# Around Trp161: a nanobody on a Flavobacteriales thioesterase

Trp161 is the landmark of this site. It sits on a helix of the target, a thioesterase from Flavobacteriales, with Lys160 beside it and Glu164, Ile165 and His168 further along. Next to the helix, strands present Tyr84, Phe114, Ala126 and Val128, and Arg88 lies in a loop at the edge.

The binder is a nanobody. In the starting model, its Asp33, Tyr35, Ile50, Thr52, Tyr54, Leu56 and Phe58 all touch Trp161, while Asn96, Asp98 and Glu103 meet Lys160. Every structure and outcome here is a model's prediction, and none has been tested at the bench.

Target: MYPYLRLVRVLIKKKFQPKLDFYSRDSDTIPLMVLPQDIDPFFELNNGRYVTLLDLGRYGYGTRVDINGFLKKNKWSLTITGTYNEYRHRLRLFQRFELKTNIIGYDTNWFYFFQKIERNGKTHMASVVKYAFTSKNGIVKPEEVVKAMGEPYDPNQLPKWVTEIGQHQVFKK

Starting binder: QVQLQESGGGLVQAGGSLRLSCAVSGITVNSADMYWYRQAPGKQRELVAIITKYDLIFYADSAKGRFTISRDNTKNTVYLQMDNLKPEDTAVYYCNADRRDSEYWGQGTQVTVSS

In silico complex, binder last:
């Protein structure tokens, strides 16, 4: 079941926190807990559930940068086009953790988030999320999006390992 | 001034192990995405392993299961542990640091694997 109650709580809390800058690489942090509905038959946080909980981080980040107004003004949406996930350490029922979210940057075609699930300074799961802005006419290129933000377009600041991941992630379907 | 100095290369028999070190000065090693590349004679330089500033780790297919990249922030050093070495691993190994708007290379260390 999608975590709607936790989503509502995140949206409300993030609405009243100081805004993040669109072009800032500052991290947003959401404290969460493993709940009974999150565990698998081995009483650990399910791998697919990690991915579902990452949505909360992206919605929280979007609220802090006030992305909804920008999307409405331009008649755009956000669409995830791919993810790379690395699972390192299991989380168990009722363990508390932090979900951290920040933008990495963009290339000529895509935007990228980095997300991390962390407990007591230890990374339990990390994710790189590839996404696009979309309109009713299809994908909106990052150059158009960045111009609409009033920012200089500079796709060369994306770390080269992101490109390396993209080349290898092509086999994941 | 940023400097990367590789060490730990040498001659080893097939099936053996080596640990390469990349000592970094001028920047902190956890402020950059760190890469190992290798280049055999007459071949193009190829990626071996990555450890990002986010602690994400990636390996080329040729290195998976045999090589391990790691970072020691107190020594400001990146390592490449190479196990079960093969003659095909013979190359000059290069350390690379990528920091947003700047990129730094080491001079390389020779690894030679005899059969």
């Amino acid at each position: 079941m999608y975590p709607y109650l936790r989503l509502v709580r995140v949206l409300i809390k993030k609405k009243f926190q100081p805004k993040l800058d669109f072009y800032s690489r500052d991290s947003d942090t959401i404290p969460l807990m493993v709940l009974p509905q999150d565990i698998d038959p081995f009483f650990e946080l399910n791998n697919g559930r990690y991915v579902t909980l990452l949505d909360l981080g992206r919605y929280g980040y979007g609220t802090r940068v006030d992305i909804n107004g920008f999307l409405k003004k331009n008649k755009w949406s956000l669409t995830i086009t791919g993810t790379y996930n690395e699972y390192r350490h299991r989380l168990r029922l009722f363990q508390r953790f932090e979900l951290k979210t920040n933008i990495i940057g963009y290339d000529t075609n895509w935007f990228y988030f980095f997300q991390k699930i962390e407990r007591n300074g230890k990374t339990h799961m990390a994710s790189v999320v590839k996404y696009a802005f979309t309109s009713k006419n299809g994908i909106v290129k990052p150059e158009e999006v960045v111009k609409a933000m009033g920012e200089p377009y500079d796709p060369n600041q994306l770390p080269k390992w992101v490109t390396e991941i993209g080349q290898h992630q092509v086999f994941k379907k | 001034q940023v400097q990367l100095q590789e060490s730990g290369g040498g001659l080893v028999q097939a099936g053996g192990s080596l640990r390469l070190s990349c000592a970094v000065s001028g920047i902190t090693v956890n402020s950059a995405d760190m890469y190992w590349y290798r280049q055999a004679p007459g071949k193009q330089r190829e990626l071996v392993a990555i450890i990002t500033k986010y602690d994400l780790i990636f390996y080329a297919d040729s290195a998976k299961g045999r090589f391990t990249i790691s970072r020691d922030n107190t020594k400001n050093t990146v390592y490449l542990q190479m196990d079960n070495l093969k003659p095909e691993d013979t190359a000059v190994y290069y350390c690379n640091a990528d920091r947003r708007d700047s990129e730094y290379w080491g001079q390389g260390t020779q690894v030679t694997v005899s059969s």

Numbering runs straight along each chain, not by an antibody scheme. Each step is compared with the template, the best design so far.

## Polar neighbors of Trp161

The first step combines D33Y and I57A. Asp33, in CDR1, hydrogen-bonds to Trp161 and packs against it; Ile57, in CDR2, only grazes Glu86 and Arg88 of the target. Does this double variant bind more or less avidly than the template? Far less avidly, by prediction, and the model finds no reliable placement for it. Tyrosine is bulkier than aspartate and uncharged, which may not suit this spot, but the two mutations can't be separated here. The template stays.

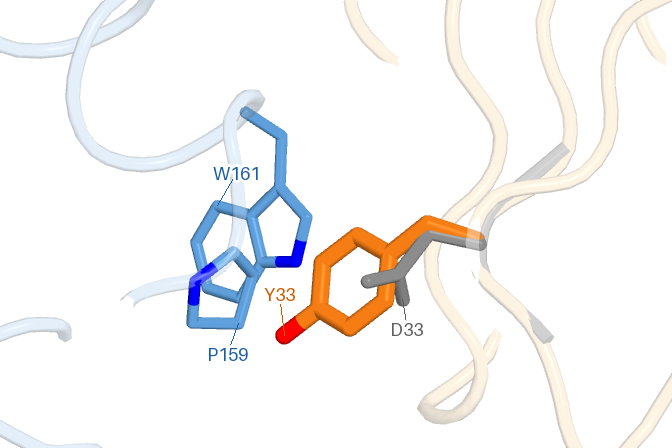
D33Y laid onto the earlier design's pose, near Pro159 and Trp161, with the old side chain gray, the new one orange and the target blue. These views use one predicted model apiece and draw its polar contacts as dashes; the text follows the consensus of the predictions, so the two can differ.

Next comes T52I, alone. Thr52 in CDR2 is a small, polar residue resting on Trp161. If we need a binder at least as good as the template, does this one clear the bar? No, it is predicted to fall far short, again without a dependable pose. Isoleucine is larger and lacks the hydroxyl, so either size or lost polarity may be to blame. Thr52 remains.

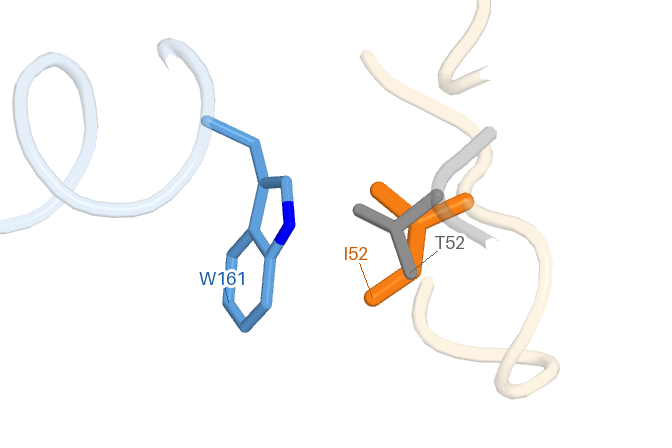
T52I beside Trp161 of the target.

Back at position 33, D33G removes the side chain that bonds to and packs on Trp161. True or false: this mutation would cost the binder some of its binding? True, and the predicted loss is large, with no trustworthy pose. Glycine offers neither charge nor bulk. Since the larger tyrosine also came with a poor result, the acidic group itself may matter, though the tyrosine had a companion mutation. The template is unchanged.

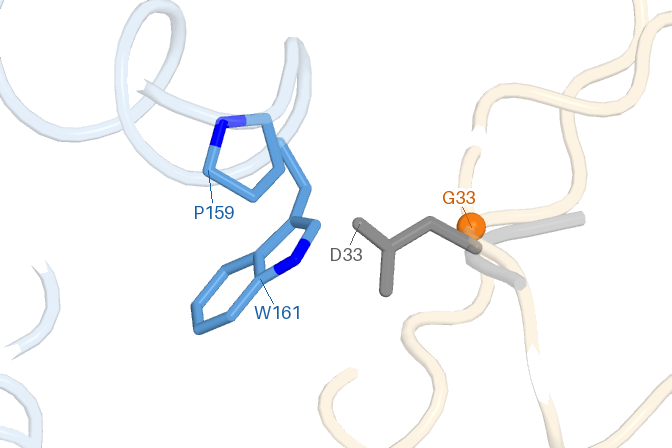
D33G near Pro159 and Trp161 of the target.

## The CDR2 surface over helix and strands

Ile50 packs on Trp161 alone, and I50F swaps it for a flat aromatic ring. Could that weaken the interaction? Unlikely: the model expects it to strengthen. Phe50 still packs on Trp161 and now reaches Glu164 and Ile165. Elsewhere, Asp55 gains a salt bridge with Arg88 and a hydrogen bond to Thr123, and the backbone of Tyr54 bonds to Lys116, while Phe58 loses its packing on Trp161. The larger side chain probably covers more of the helix. I50F joins the template.

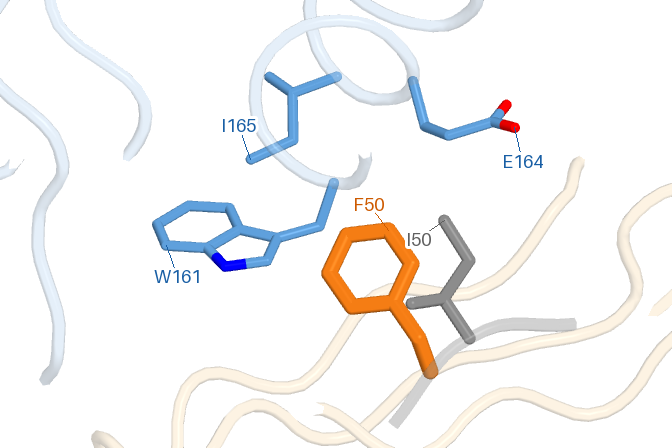
I50F with Trp161, Glu164 and Ile165 of the target.

Leu56 packs on Tyr84, Phe114, Ala126 and Trp161, a greasy patch between strands and helix. L56W puts the largest side chain there. Is the variant a stronger or a weaker candidate? Much weaker, in the prediction, even though Trp56 also reaches Val128 and Ile165 and hydrogen-bonds to Glu86. Neighboring Asp55 loses its bonds to Arg88 and Thr123, so the bulk of tryptophan may come at its neighbor's expense. Leu56 stays.

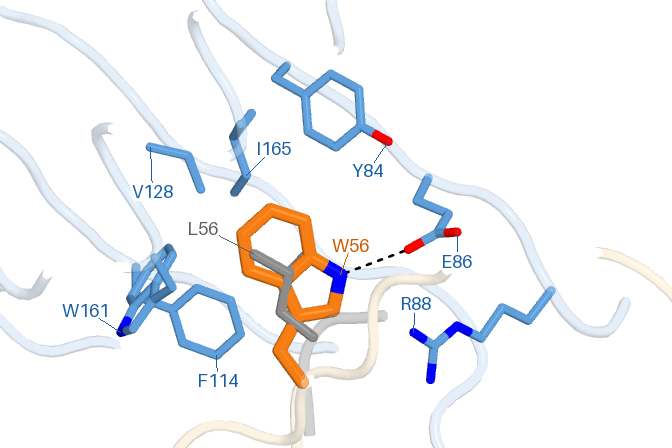
L56W among Tyr84, Glu86, Arg88, Phe114, Val128, Trp161 and Ile165 of the target.

Now L56F is tried with F58N and E103W. Leu56 fills the patch just described, Phe58 packs on Tyr84, Ile165 and His168, and Glu103 in CDR3 holds a salt bridge with Lys160. What would you expect from the trio? Much weaker binding, according to the model, which cannot place the variant with confidence. Asparagine is a poor replacement for a ring in a greasy setting, and tryptophan cannot form the salt bridge, but no single mutation can be blamed. The template carries on as before.

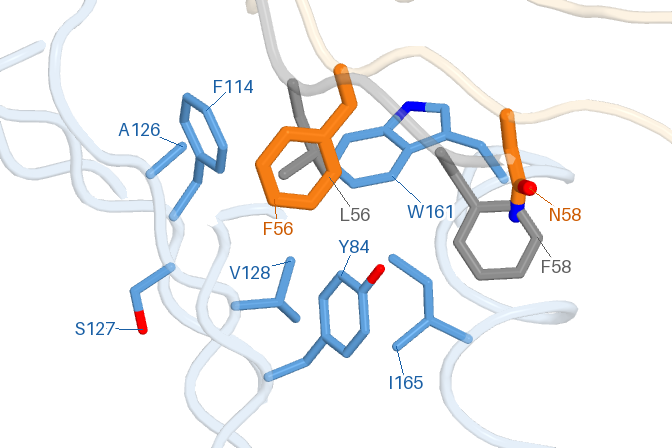
L56F and F58N with Tyr84, Phe114, Ala126, Ser127, Val128, Trp161 and Ile165 of the target.

The following step pairs V29A with F50I. Val29 has no lasting contact with the target; Phe50 packs on Trp161, Glu164 and Ile165. Is the result more or less avid than the template? Far less, as predicted. Ile50 keeps only Trp161, and although Phe58 packs on Trp161 again, the Asp55 salt bridge with Arg88 and the Tyr54 backbone bond to Lys116 disappear. The smaller residue covers less of the helix, which may contribute, but V29A came along too. Phe50 is kept.

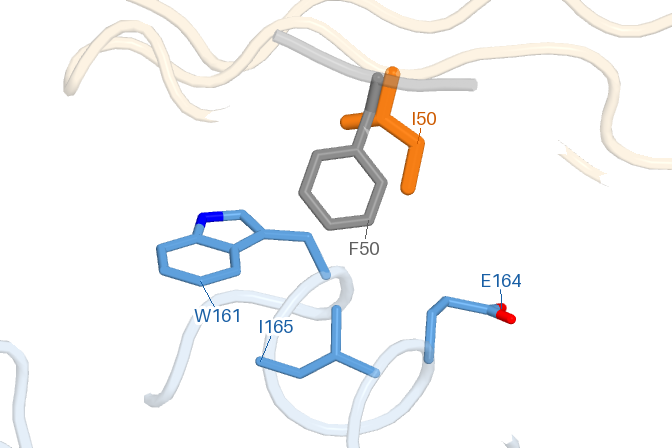
F50I with Trp161, Glu164 and Ile165 of the target.

L56F returns, this time with I57Q and N96K. The backbone of Ile57 hydrogen-bonds to Glu86 while its side chain packs on Arg88, and Asn96 in CDR3 hydrogen-bonds to Lys160. Does the set match the template or better? No, it is predicted to land far below. Phe56 packs well, reaching Val128 and Ile165, but Gln57 loses the bond to Glu86 and Lys96 touches nothing steadily. A lysine facing Lys160 invites repulsion, a plausible though unisolated cause. Nothing is carried forward.

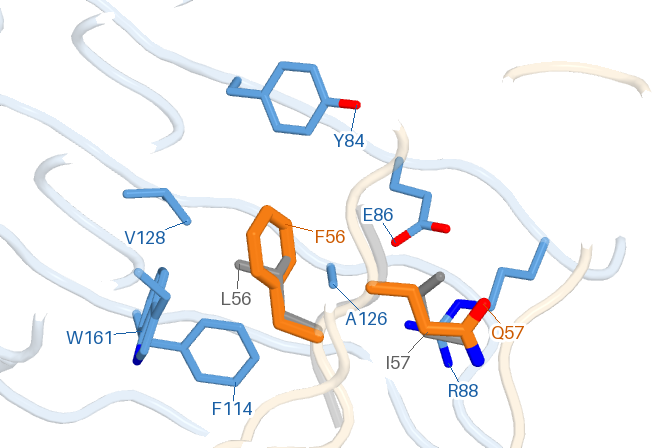
L56F and I57Q with Tyr84, Glu86, Arg88, Phe114, Ala126, Val128 and Trp161 of the target.

A third set with L56F adds S31T and R100K. Ser31 makes no steady contact, and Arg100 in CDR3 sits near the target's Arg25, like charge against like. True or false: these mutations would cost some binding? False; the model predicts a gain. Phe56 keeps Tyr84, Phe114 and Trp161, trades Ala126 for Val128 and adds Ile165. Thr31 and Lys100 show no lasting contact. Wider aromatic packing is a likely contributor, but the three arrived together and share the credit. All three enter the template.

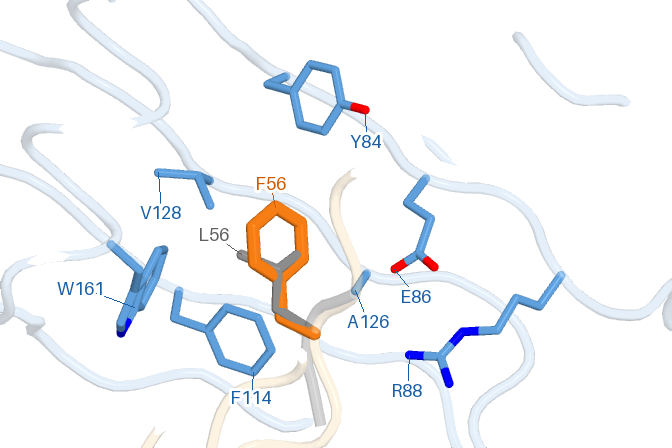
L56F with Tyr84, Glu86, Arg88, Phe114, Ala126, Val128 and Trp161 of the target.

## The edge at Arg88

I57Y and D98G come next. Ile57 packs on Arg88 and bonds to Glu86 through its backbone; Asp98 in CDR3 packs on Lys160. Could this pair weaken the interaction? Yes, the prediction is plainly worse, though not a collapse. Tyr57 packs on Glu86 and Arg88 and hydrogen-bonds to Arg88, but the backbone bond to Glu86 is gone, and Gly98 no longer touches Lys160. Losing a negative charge near a lysine could hurt, yet the pair hides each one's share. The template holds.

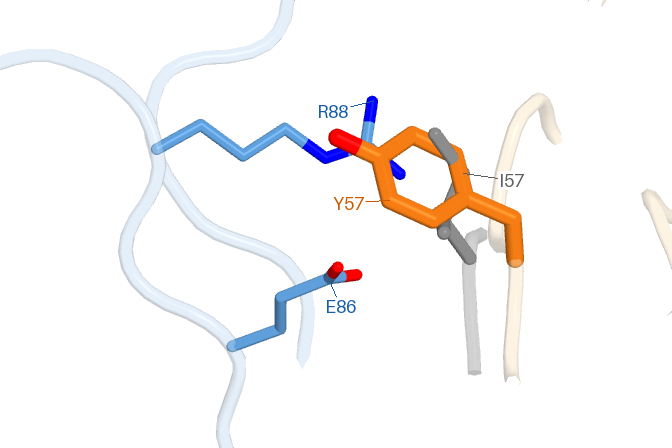
I57Y with Glu86 and Arg88 of the target.

T52F and D55Q are then combined. Thr52 rests on Trp161; Asp55 has a salt bridge with Arg88, a hydrogen bond to Thr123 and a backbone bond to Arg88. Is this a stronger or weaker candidate? Far weaker, it seems from the model, which gives no firm pose. Glutamine is neutral and cannot replace the salt bridge, while phenylalanine is much larger than threonine. Either could be at fault. Both original residues stay.

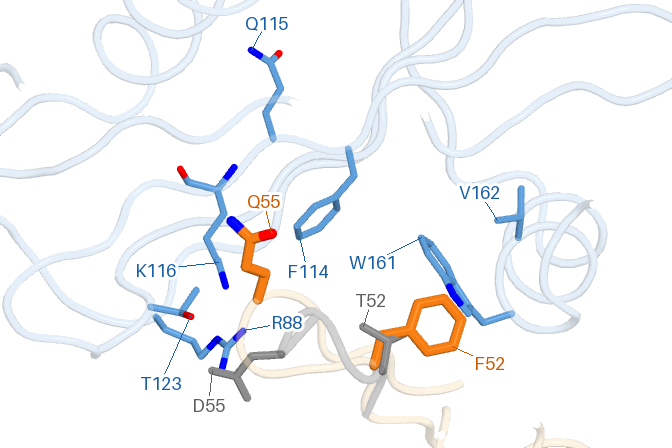
D55Q and T52F laid onto the earlier design's pose, with Arg88, Phe114, Gln115, Lys116, Thr123, Trp161 and Val162 of the target.

I57A now stands alone, trimming the side chain that packs on Arg88. What should we expect? Much weaker binding, on the model's account. Ala57 only skims Glu86 and Arg88, the backbone bond to Glu86 is lost, and Phe58 lets go of Val170. Alanine is probably too small to hold this edge. Ile57 stays.

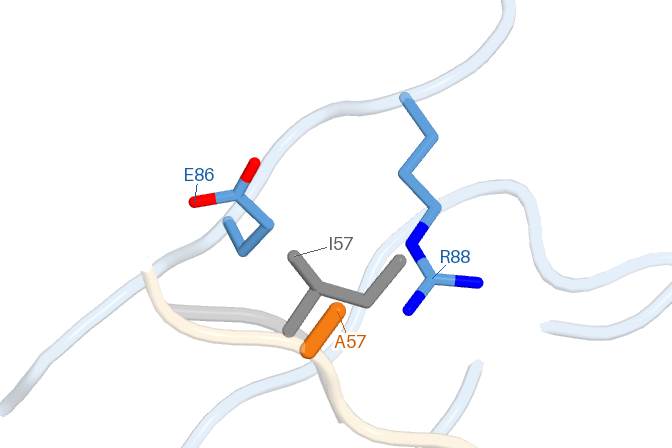
I57A with Glu86 and Arg88 of the target.

D55H tests the acidic residue by itself. Would it bind more or less avidly than the template? Far less avidly, the model predicts. His55 keeps the backbone bond to Arg88 but loses both the salt bridge and the bond to Thr123. Histidine has no negative charge to offer an arginine, which fits the loss. Asp55 remains.

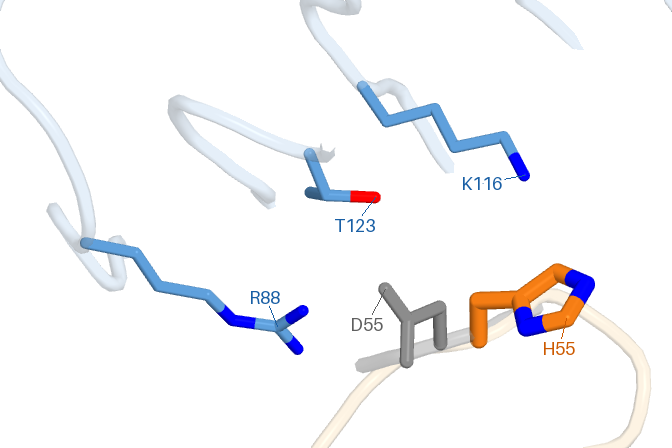
D55H with Arg88, Lys116 and Thr123 of the target.

## Positions 50, 54 and 56 again

F50G strips away the ring that packs on Trp161 and Ile165. Does the variant reach the template's level? No, it is predicted to fall far below, without a convincing pose. Glycine has no side chain to cover the tryptophan, a likely reason. Phe50 stays in place.

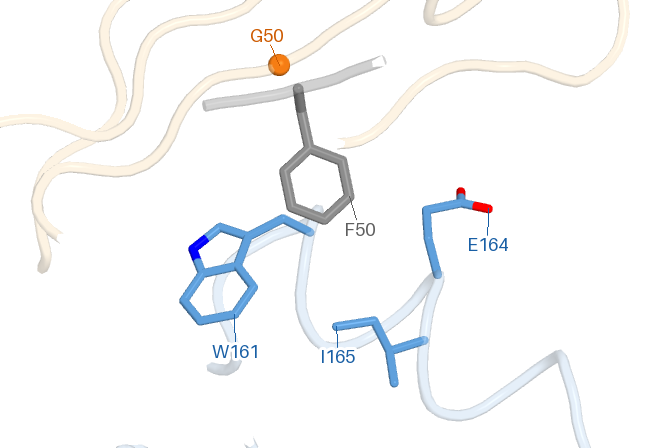
F50G with Trp161, Glu164 and Ile165 of the target.

F50I is then paired with Y54L. Phe50 packs on Trp161 and Ile165; Tyr54 packs on Phe114 and Trp161, with a backbone bond to Lys116. True or false: the pair would cost some binding? False; a gain is predicted. Ile50 keeps Trp161, and Leu54 keeps Phe114 and the backbone bond, but Asp33 loses its hydrogen bond to Trp161. These contacts do not explain the improvement, and neither mutation can claim it alone. Both join the template.

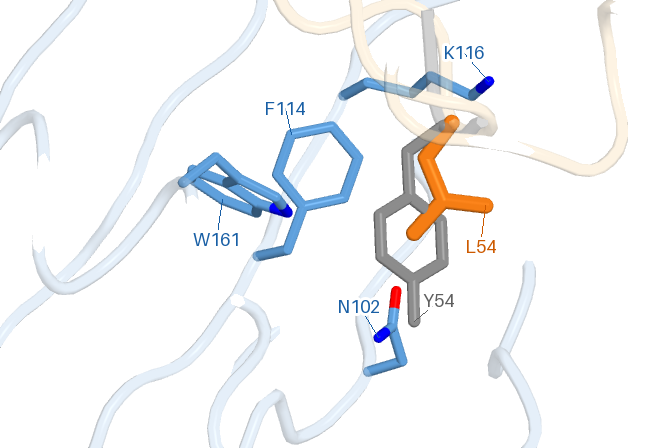
Y54L with Asn102, Phe114, Lys116 and Trp161 of the target.

F56V shrinks the ring that packs on Tyr84, Phe114, Val128, Trp161 and Ile165. Could it weaken the interaction? Yes, and severely, by the model's estimate. Val56 holds only Phe114 and Trp161, though the backbone of Ile57 gains a bond to Tyr84. Valine is likely too small to fill the patch. Phe56 stays.

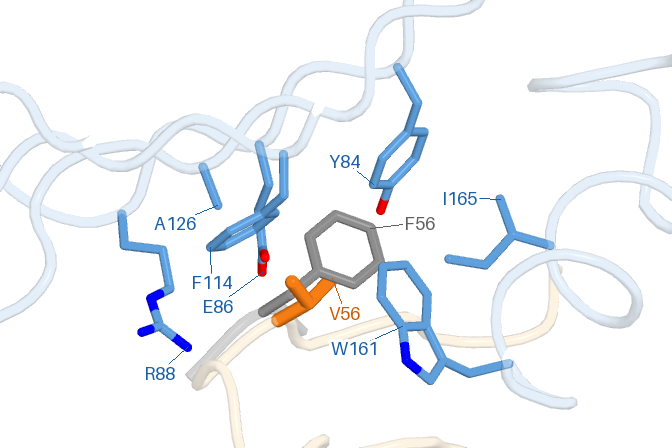
F56V with Tyr84, Glu86, Arg88, Phe114, Ala126, Trp161 and Ile165 of the target.

I50K and I57Y are made together. Ile50 packs on Trp161, and Ile57 packs on Arg88 with its backbone bonded to Glu86. A stronger or a weaker candidate? Far weaker, the prediction suggests, with no settled pose. A charged lysine at position 50 would sit in a greasy contact close to Lys160, a poor match in principle, but I57Y may share the blame. The template is left as it was.

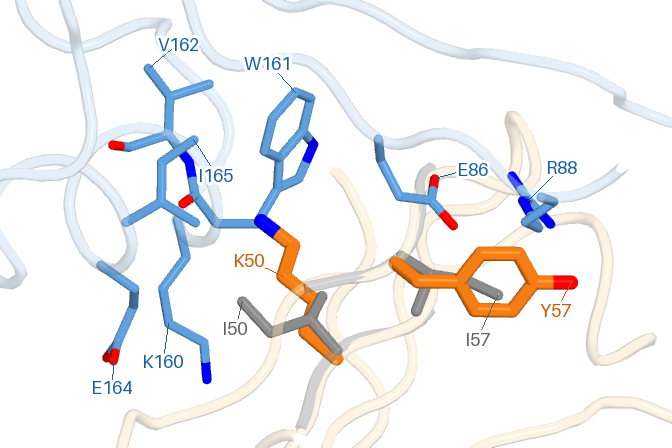
I57Y and I50K laid onto the earlier design's pose, with Glu86, Arg88, Lys160, Trp161, Val162, Glu164 and Ile165 of the target.

## The design that results

The best design is therefore the template formed by F50I and Y54L. It differs from the start by S31T, Y54L, L56F and R100K, with position 50 back to isoleucine, and is predicted to bind far better than the start.

Final binder: QVQLQESGGGLVQAGGSLRLSCAVSGITVNTADMYWYRQAPGKQRELVAIITKLDFIFYADSAKGRFTISRDNTKNTVYLQMDNLKPEDTAVYYCNADRKDSEYWGQGTQVTVSS

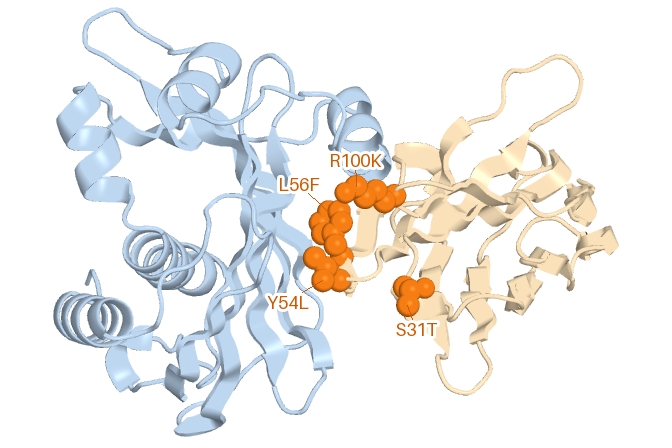
The whole final complex, with the target pale blue, the binder pale orange and the side chains that differ from the start shown as orange spheres.

## What this target wants from a binder

The predictions favor a CDR2 that covers Trp161 and the neighboring strands with well-sized greasy side chains. Position 56 carries much of this: phenylalanine appears in the best design, while valine and tryptophan, each tried alone, fare much worse. Phenylalanine did not rescue every combination, however. Position 50 wants a greasy residue, with isoleucine or phenylalanine preferred depending on the surroundings; glycine is heavily penalized, and lysine failed in company. Leucine at 54 is acceptable alongside Ile50.

Around that core, the predictions favor keeping Asp33 and the small, polar Thr52 against Trp161. Asp55 should stay acidic to pair with Arg88, and Ile57 should keep its bulk, since alanine alone is costly there. Toward Lys160, Asn96, Asp98 and Glu103 look worth keeping, and added positive charge looks unwise, but these positions were changed only in combinations, so that advice is tentative.